# Side-chain recognition in a minibinder against peptide O-xylosyltransferase

The target was peptide O-xylosyltransferase from Sphingobacteriaceae.

Target sequence: MRIAHLIMAHKNPDQLLMLVESLQHPNFDIYLHVDKKVDLTTFKDIGGNVNIIRNRTVCNWGGNSFLNAITHSLHEILATGKNYDFINLLSGQDYPLKSSEYIYNFFESKKGINFISYDDTSVSEWWKQANARYEQYHFTDFTVRGRYLLQAVLNTIAPRRKFPIPVDLYGGSNSTWWTISGECAKYLDDKFYTNLKLRQFLKYTWSPDEFIIASLIMNSEFKNRVLNNNLRYIDWSEQKAHPKILVMEDLPSLTNSDMLFARKFDTTICKQILTVLHNRRKKSSN

Starting minibinder: MDFSKMSKEELYKLKIEFLKLYVKFKKVLDSDGSDEFDDEEQRKVIKDDLEDVKEALKKIDKALKR

Structure prediction before any mutation:
């Protein structure tokens, strides 16, 4: 059984090194996408056992460009011809809560299962405003000054955009990060590269990474092989546009968690938490 | 853009779109800077965008008083 870990990184090279070291295993291949805005030499000290994604993308806040970074990286991984039982999507601000051997054994027992999180639409705060993401135009990834004046005018006069394929939508603030089977990853790659209408529609869509991948999977043959749990510990208690940055106060919750990974960490705020987690992982039997 | 040639109904609709942008950008700039994409260069771009939105709102309000 083989796992590809795809890591989306943009800062904190020492933190990324800790993550890469924590993911060492004979059956893990590590792929790294470095945001094109960042000089690749920032990460020059990452070891030679990491595969650098060659077709890097500029990743903008709220942009379709981040989804493009994910899907282009996925395409490059699949183009290697290696057969992966799982593709695991991580950021450079994630960290494992279990040993690599524990993680390997967990997924070995779960072959063919897709681990994706999506919200219950009847109670989701995320869904209360989600329609605007795809019903309006968003020029987030455009570089011309005045783009938001043009966006505002267009959204004032144009009818609401209609989703270009007949799917039920699934999504949420945690839906960006997943672990999916290799077969499911091939399905997604095919869908993104053969559906021009979808790609053109997503150009003007706000943060489509939070719903489009979950939506495509839940409208496919893979629906019955989805568990609605992405196996990440993520704390939204601060009610900001991003998850809480985990610190030493969070350690009891992390040690009691059954999740395999956690986010969000920042060593410029708290490095000690990663050092403690690193030491605990070495002792983990499960 | 010449807001003086727009109807008051069009101006109010447009004002709502700019207010949505204002709230969105303000929320990001007021955060602690721990977002996945939060770097100094991207924050500068958002600051410039916020100033453009503020200027547009001023011009719309002037046109509404005509």
């Amino acid at each position: 059984m083989r796992i590809a870990h795809l890591i989306m990184a943009h800062k904190n090279p020492d933190q990324l090194l800790m993550l890469v070291e924590s993911l060492q295993h004979p059956n893990f291949d590590i792929y790294l996408h470095v945001d094109k805005k960042v000089d690749l030499t920032t990460f020059k000290d990452i070891g030679g056992n990491v595969n650098i994604i060659r077709n890097r993308t500029v990743c903008n806040w709220g942009g379709n460009s981040f989804l493009n970074a994910i899907t282009h990286s996925l395409h490059e991984i699949l183009a290697t011809g290696k057969n992966y039982d799982f593709i695991n999507l991580l950021s450079g601000q994630d960290y494992p809560l279990k040993s690599s051997e524990y993680i390997y054994n967990f997924f070995e027992s779960k072959k063919g299962i897709n681990f994706i999180s999506y919200d219950d639409t009847s109670v989701s705060e995320w869904w209360k405003q989600a329609n605007a993401r795809y019903e309006q135009y968003h020029f987030t990834d455009f570089t011309v000054r005045g783009r938001y004046l043009l966006q505002a005018v267009l959204n004032t006069i144009a009818p609401r955009r209609k989703f270009p394929i007949p799917v039920d939508l699934y999504g949420g603030s945690n839906s960006t990060w997943w672990t999916i089977s290799g077969e499911c990853a091939k399905y997604l790659d095919d869908k993104f590269y053969t559906n021009l209408k979808l790609r053109q529609f997503l150009k003007y869509t706000w943060s489509p990474d939070e719903f489009i991948i979950a939506s495509l999977i839940m409208n496919s043959e893979f629906k019955n092989r989805v568990l609605n749990n992405n196996l990440r510990y993520i704390d939204w208690s601060e009610q900001k546009a991003h998850p809480k940055i985990l610190v030493m106060e969070d350690l009891p919750s992390l040690t009691n968690s059954d999740m395999l990974f956690a986010r969000k960490f920042d060593t410029t705020i708290c490095k000690q938490i990663l050092t403690v987690l690193h030491n605990r992982r070495k002792k983990s039997s499960n | 853009m010449d807001f003086s040639k727009m109807s008051k109904e069009e101006l109010y609709k447009l004002k709502i779109e700019f207010l949505k942008l204002y709230v969105k950008f303000k929320k990001v700039l007021d955060s602690d800077g721990s977002d996945e994409f939060d770097d100094e260069e991207q924050r500068k771009v958002i600051k410039d965008d916020l100033e453009d939105v503020k200027e547009a709102l001023k011009k719309i309000d002037k046109a509404l008083k005509r």

All structures and binding effects described here were computed, not measured.

## 1. V45S + D49E

The V45S + D49E design's predicted grip on the target was tighter than the starting binder's, and it became the parent. Both changes lay in helix 2. Valine had only grazed target R147, whereas serine hydrogen-bonded to it. The longer glutamate kept the aspartate's salt bridge to R147 and its contact with target Y148, while also reaching R145 and hydrogen-bonding to the G146 backbone. Better polar pairing with this target segment probably helped, though neither change was tested alone.

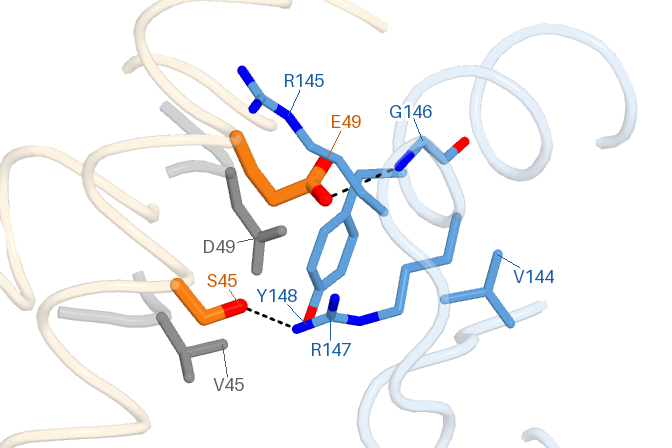
D49E and V45S beside target residues V144 to Y148, with old side chains gray, new ones orange and target residues blue. These views use one predicted model apiece and draw its polar contacts as dashes; the text goes by what most predictions agree on, which may be fewer bonds.

## 2. D35N + F37Y + D38P

The D35N + F37Y + D38P design was expected to bind more avidly than the parent, and all three loop changes were kept. Binder N35 replaced a salt bridge to target K264 with a hydrogen bond. Binder Y37 gave up the phenylalanine's contacts with target C59, N60 and F66, but stayed against W61, met H10 and hydrogen-bonded to the target's D35. Proline traded a salt bridge to target K11 for contact with W61, and may also have stiffened the loop. The individual contributions were unresolved.

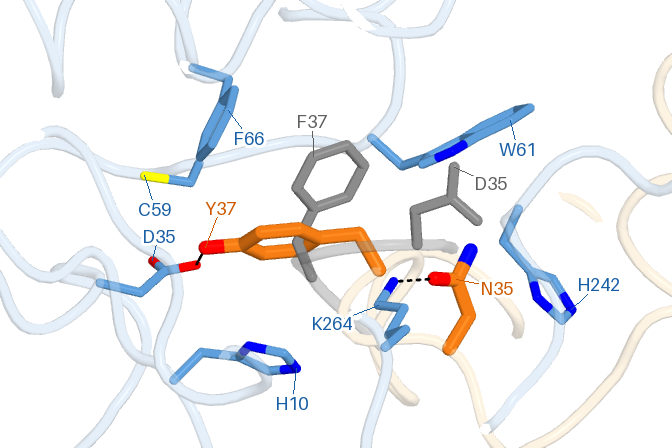
D35N and F37Y near target H10, D35, W61 and K264, with the old binder laid onto the new pose.

## 3. D39T + E41A

With D39T + E41A, modelled binding fell sharply, and the parent stood. In the binder's loop, D39 had formed a salt bridge with target K37, which E41 of helix 2 also brushed. Neither replacement held a steady contact, and binder P38 and Q42 slipped off target W61 and N60, respectively. Removing negative charge near the lysine was a plausible cause.

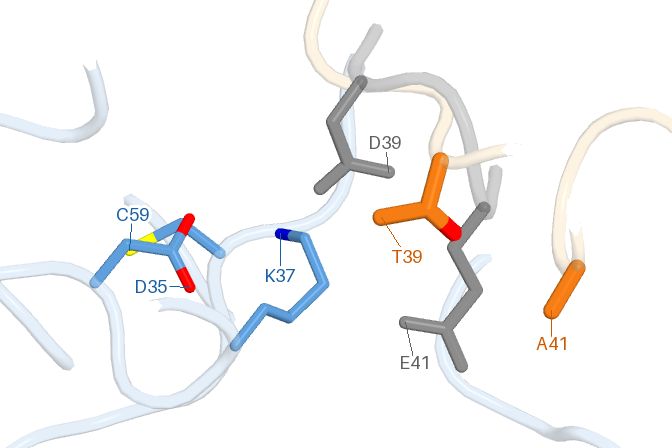
D39T and E41A with target D35, K37 and C59.

## 4. D39T

Predicted affinity for D39T alone dropped steeply, and the change was discarded. Neutral threonine only skimmed target K37 and could not replace the salt bridge, while binder Q42 again lost target N60. A large loss therefore did not require E41A, suggesting that the aspartate's ion pair anchored the loop.

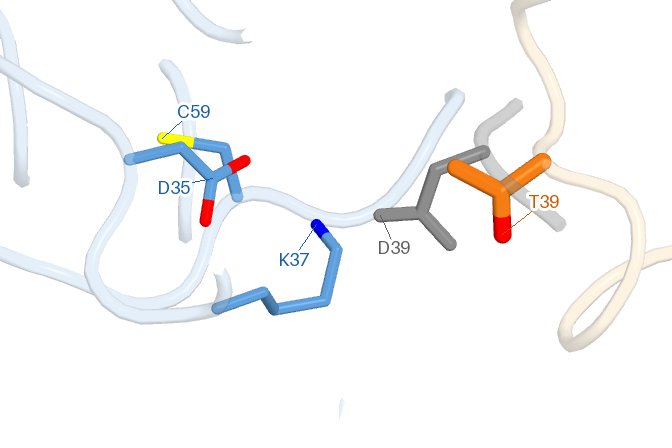
D39T with target D35, K37 and C59.

## 5. L14F + L21A

The computed grip of L14F + L21A was far looser than the parent's, so the pair was not kept. In helix 1, F14 retained the leucine's contacts with target V153 and T156 but not A152. Binder L21 had rested against target Y148, whereas the small alanine found no lasting partner. Lost nonpolar packing may have been responsible, although this design alone could not separate the changes.

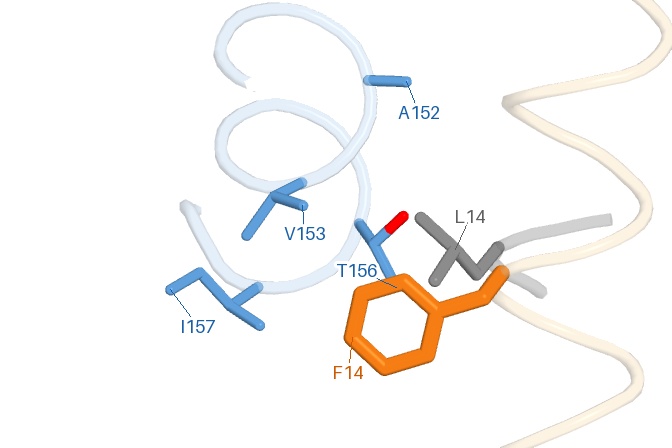
L14F beside target A152, V153, T156 and I157.

## 6. L14F

L14F by itself was predicted to bind more avidly than the parent and was carried forward. The ring left target A152 but lay across V153, T156 and I157, a largely nonpolar helical surface that seemed to suit a bigger side chain. Elsewhere, binder F25 gained contact with target W206. Since design 5 differed from this one only by L21A, its large loss could now be traced to shortening L21.

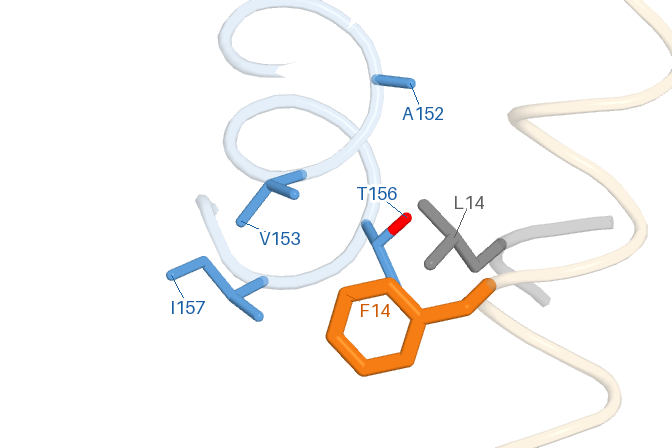
L14F with target A152, V153, T156 and I157.

## 7. L21A + P38D + S45V

When L21A + P38D + S45V was introduced, predicted binding fell a long way, and the parent was retained. In the parent, L21 had touched target Y148, P38 had touched W61, and S45 had hydrogen-bonded to R147. The new design could not be placed reliably on the target, so its contacts were unknown. The result agreed with the earlier cost of L21A, but the two reversions may have contributed.

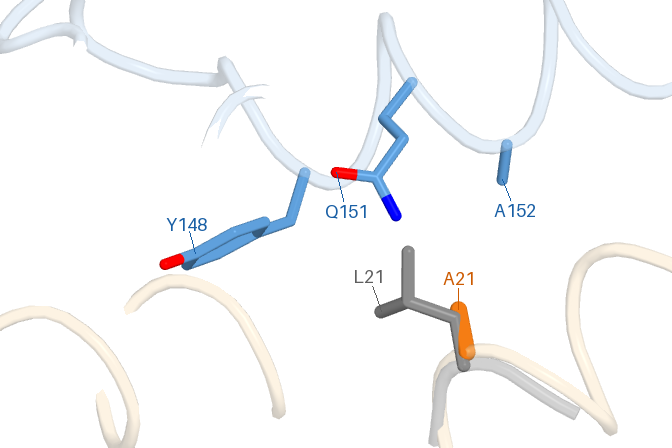
L21A with target Y148, Q151 and A152.

## 8. S31D + P38Y

Predicted affinity for S31D + P38Y was much lower, and neither loop change was adopted. Binder S31 had lacked a steady partner, and aspartate merely brushed target H242. Tyrosine, despite its size, made less contact with target W61 than proline had. Nearby, binder Y37 lost its hydrogen bond to target D35, and binder Q42 left target N60. Proline's constrained backbone may have been holding these neighbours in position.

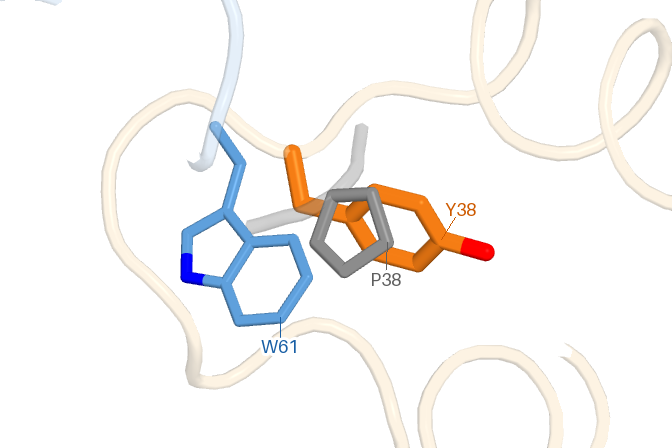
P38Y beside target W61.

## 9. S45T + D52P

The modelled grip of S45T + D52P was tighter than before, making this design the new parent. Both helix 2 changes surrendered polar contacts: T45 lacked the serine's hydrogen bond to target R147, and P52 lacked the aspartate's salt bridge to target R145, though it stayed against L149. Binder E49 also lost its salt bridge to R147. In exchange, binder I46 and V53 settled against target Y148. Proline often bends a helix, and a small adjustment may have improved nonpolar packing, but neither change was isolated.

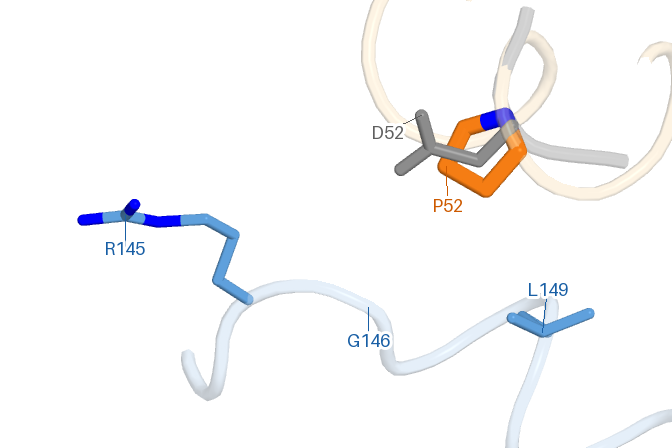
D52P with target R145, G146 and L149.

## 10. E10Q + F14L

The E10Q + F14L design was expected to bind less avidly than the parent and was set aside. Position 10 in helix 1 had no steady contact as either residue. Leucine at 14 touched target V153 and T156, as phenylalanine had, but binder F18 lost target V153 and binder V53 lost target L149. Together with design 6, this suggested that the larger ring supported the surrounding packing.

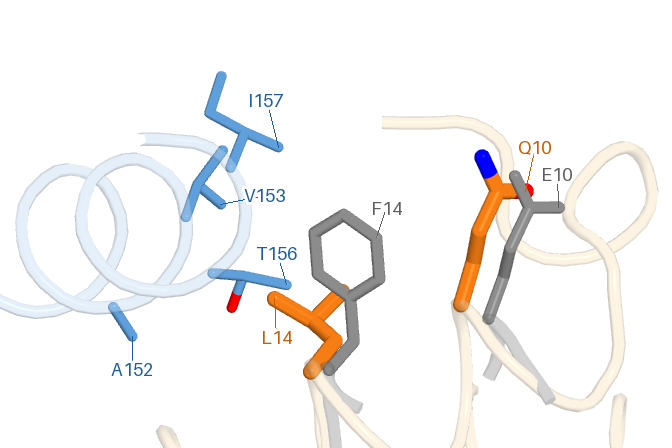
F14L and E10Q, shown with target A152, V153, T156 and I157.

## 11. F14L + I16G + A63L

With F14L + I16G + A63L, computed binding went down, and the parent stayed. Binder L14 again reached target V153 and T156, while binder F18 lost target V153, and binder P52 and V53 lost target L149. Binder positions 16 and 63 had no stable target contact before or after. The return to leucine was a likely contributor, though glycine at 16 could also have destabilized helix 1.

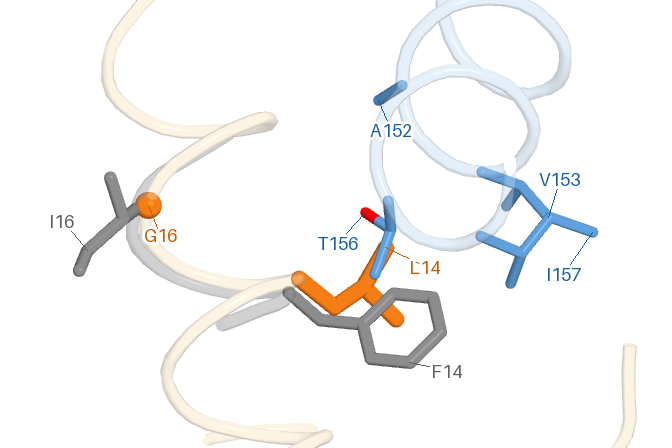
F14L and I16G, shown with target A152, V153, T156 and I157.

## 12. E10Q + G33E

Predicted affinity for E10Q + G33E stayed about the same, and the parent was kept. Binder position 10 remained without a partner. In the loop, glutamate just reached target H242, where glycine had made no steady contact. The apparent tolerance of E10Q pointed further to F14L as the cause of the loss in design 10.

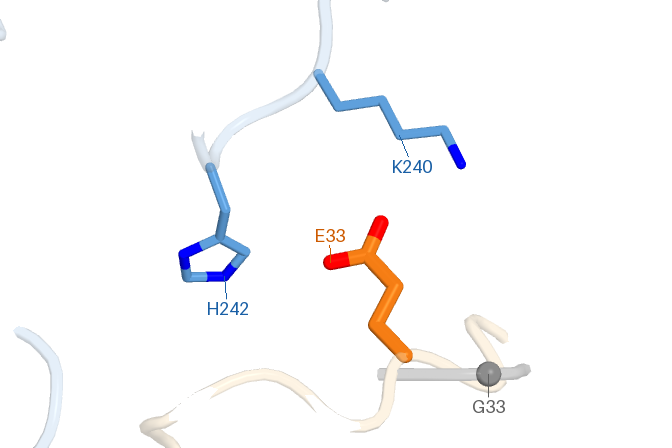
G33E near target K240 and H242.

## 13. G33E + A63L

The predicted grip of G33E + A63L was about as tight as before, so neither change was carried forward. Position 63 in helix 2 stayed clear of the interface. This time binder E33 formed a salt bridge with target K240, which glycine could not offer. Such a pair may gain little once the costs of shedding water and ordering flexible side chains are paid.

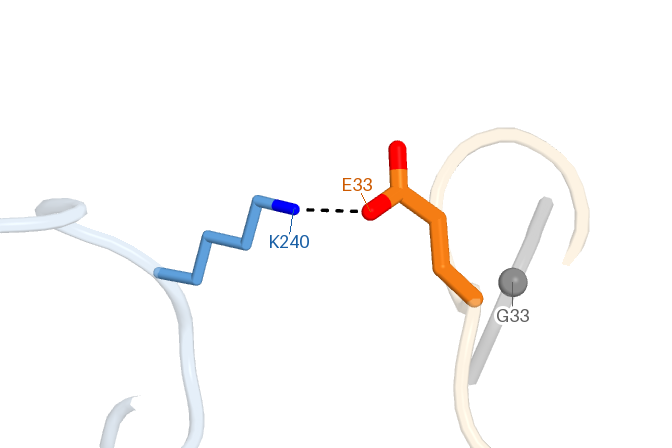
G33E beside target K240.

## 14. F18Y

F18Y was modelled to bind less avidly than the parent and was dropped. In helix 1, tyrosine lay against target L149, A152 and V153 just as phenylalanine had, so the contacts did not explain the loss. One possibility was the cost of placing a hydroxyl group against a nonpolar patch.

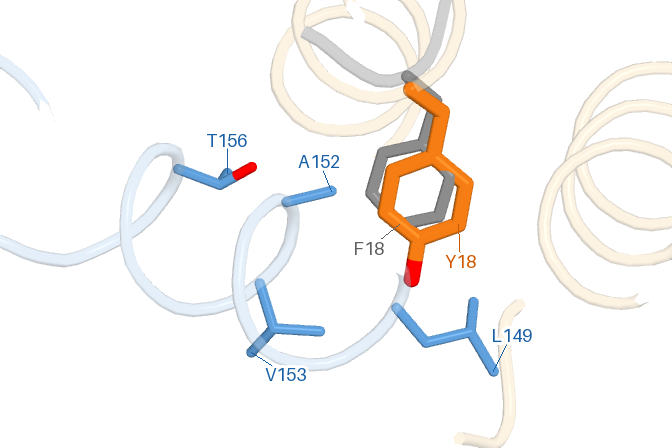
F18Y with target L149, A152, V153 and T156.

## 15. D39Y + Q42L + P52W

On making D39Y + Q42L + P52W, predicted binding fell steeply, leaving the parent in place. Binder Y39 lost the salt bridge to target K37. In helix 2, Q42 had touched target N60 and W61 and hydrogen-bonded to the W61 backbone; leucine, whose side chain cannot form that bond, met target Y148 instead. Binder W52 added target R145 and G146 to the proline's contact with L149, but binder E17 lost its hydrogen bond to target Q136. The missing charge at 39 echoed design 4, although any of the changes could have hurt.

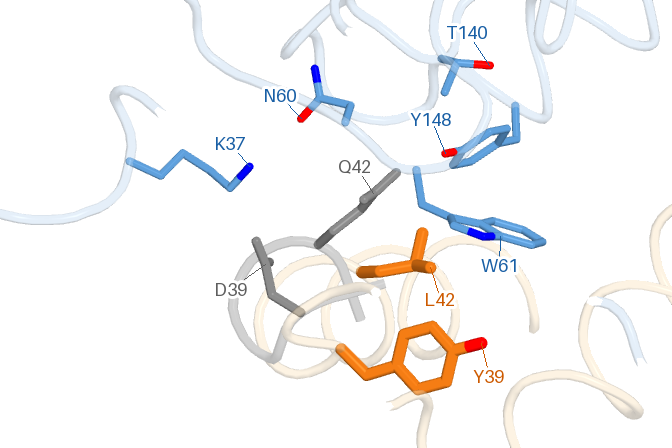
Q42L and D39Y with target K37, N60, W61 and Y148.

## 16. P38L + E49T

Predicted affinity for P38L + E49T was far lower, and the parent was retained. No dependable bound arrangement emerged, so only the old contacts offered clues. Binder P38 had rested on target W61, while E49 had run along target R145 to Y148 and hydrogen-bonded to the backbones of G146 and R147. Threonine was probably too short for that role, and leucine may have loosened the loop, but the effects could not be separated.

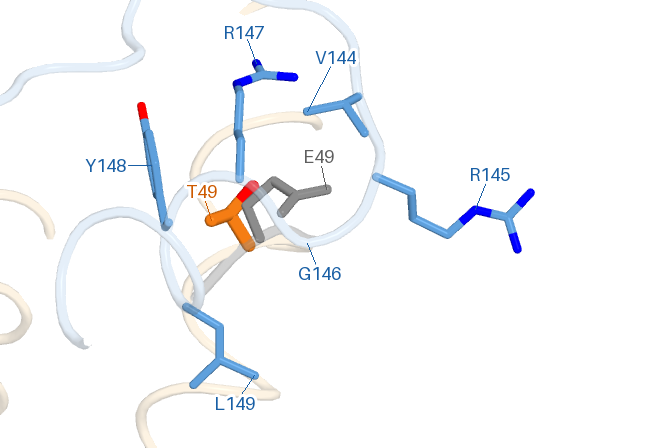
E49T beside target V144 to L149, with the variant laid onto the parent's pose.

## The resulting binder

Design 9 was the best overall, with a confidently modelled interface and far better predicted binding than the start. It carried L14F + D35N + F37Y + D38P + V45T + D49E + D52P.

Final sequence: MDFSKMSKEELYKFKIEFLKLYVKFKKVLDSDGSNEYPDEEQRKTIKDELEPVKEALKKIDKALKR

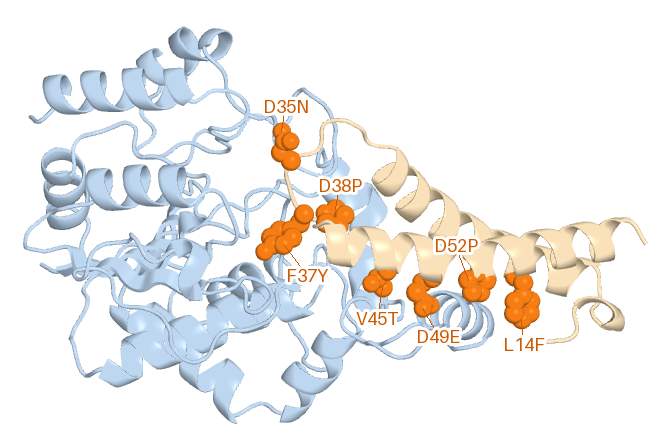
The whole final complex, with the target pale blue, the binder pale orange and side chains that differ from the start as orange spheres.

## What the target wanted

Along the target helix from Y148 to I157, the predictions favored substantial nonpolar side chains from binder helix 1: phenylalanine over leucine at 14, phenylalanine over tyrosine at 18, and leucine over alanine at 21. Binder I46, P52 and V53 extended this packing around target Y148 and L149.

In the binder's loop, the clearest preference was for aspartate at 39, opposite target K37. Tyrosine at 37 and proline at 38 against target W61, glutamine at 42 bonded to that residue's backbone, and glutamate at 49 reaching the backbone of target G146 and R147 were also favored, though only on evidence from combined changes. Binder E17, K24, F25, V28 and E36 contacted the target too, but were never varied.

The predictions argued most strongly against removing the charge at 39 or shortening L21, and every design that replaced P38 fared much worse. An added salt bridge from binder position 33 brought no evident gain in predicted affinity.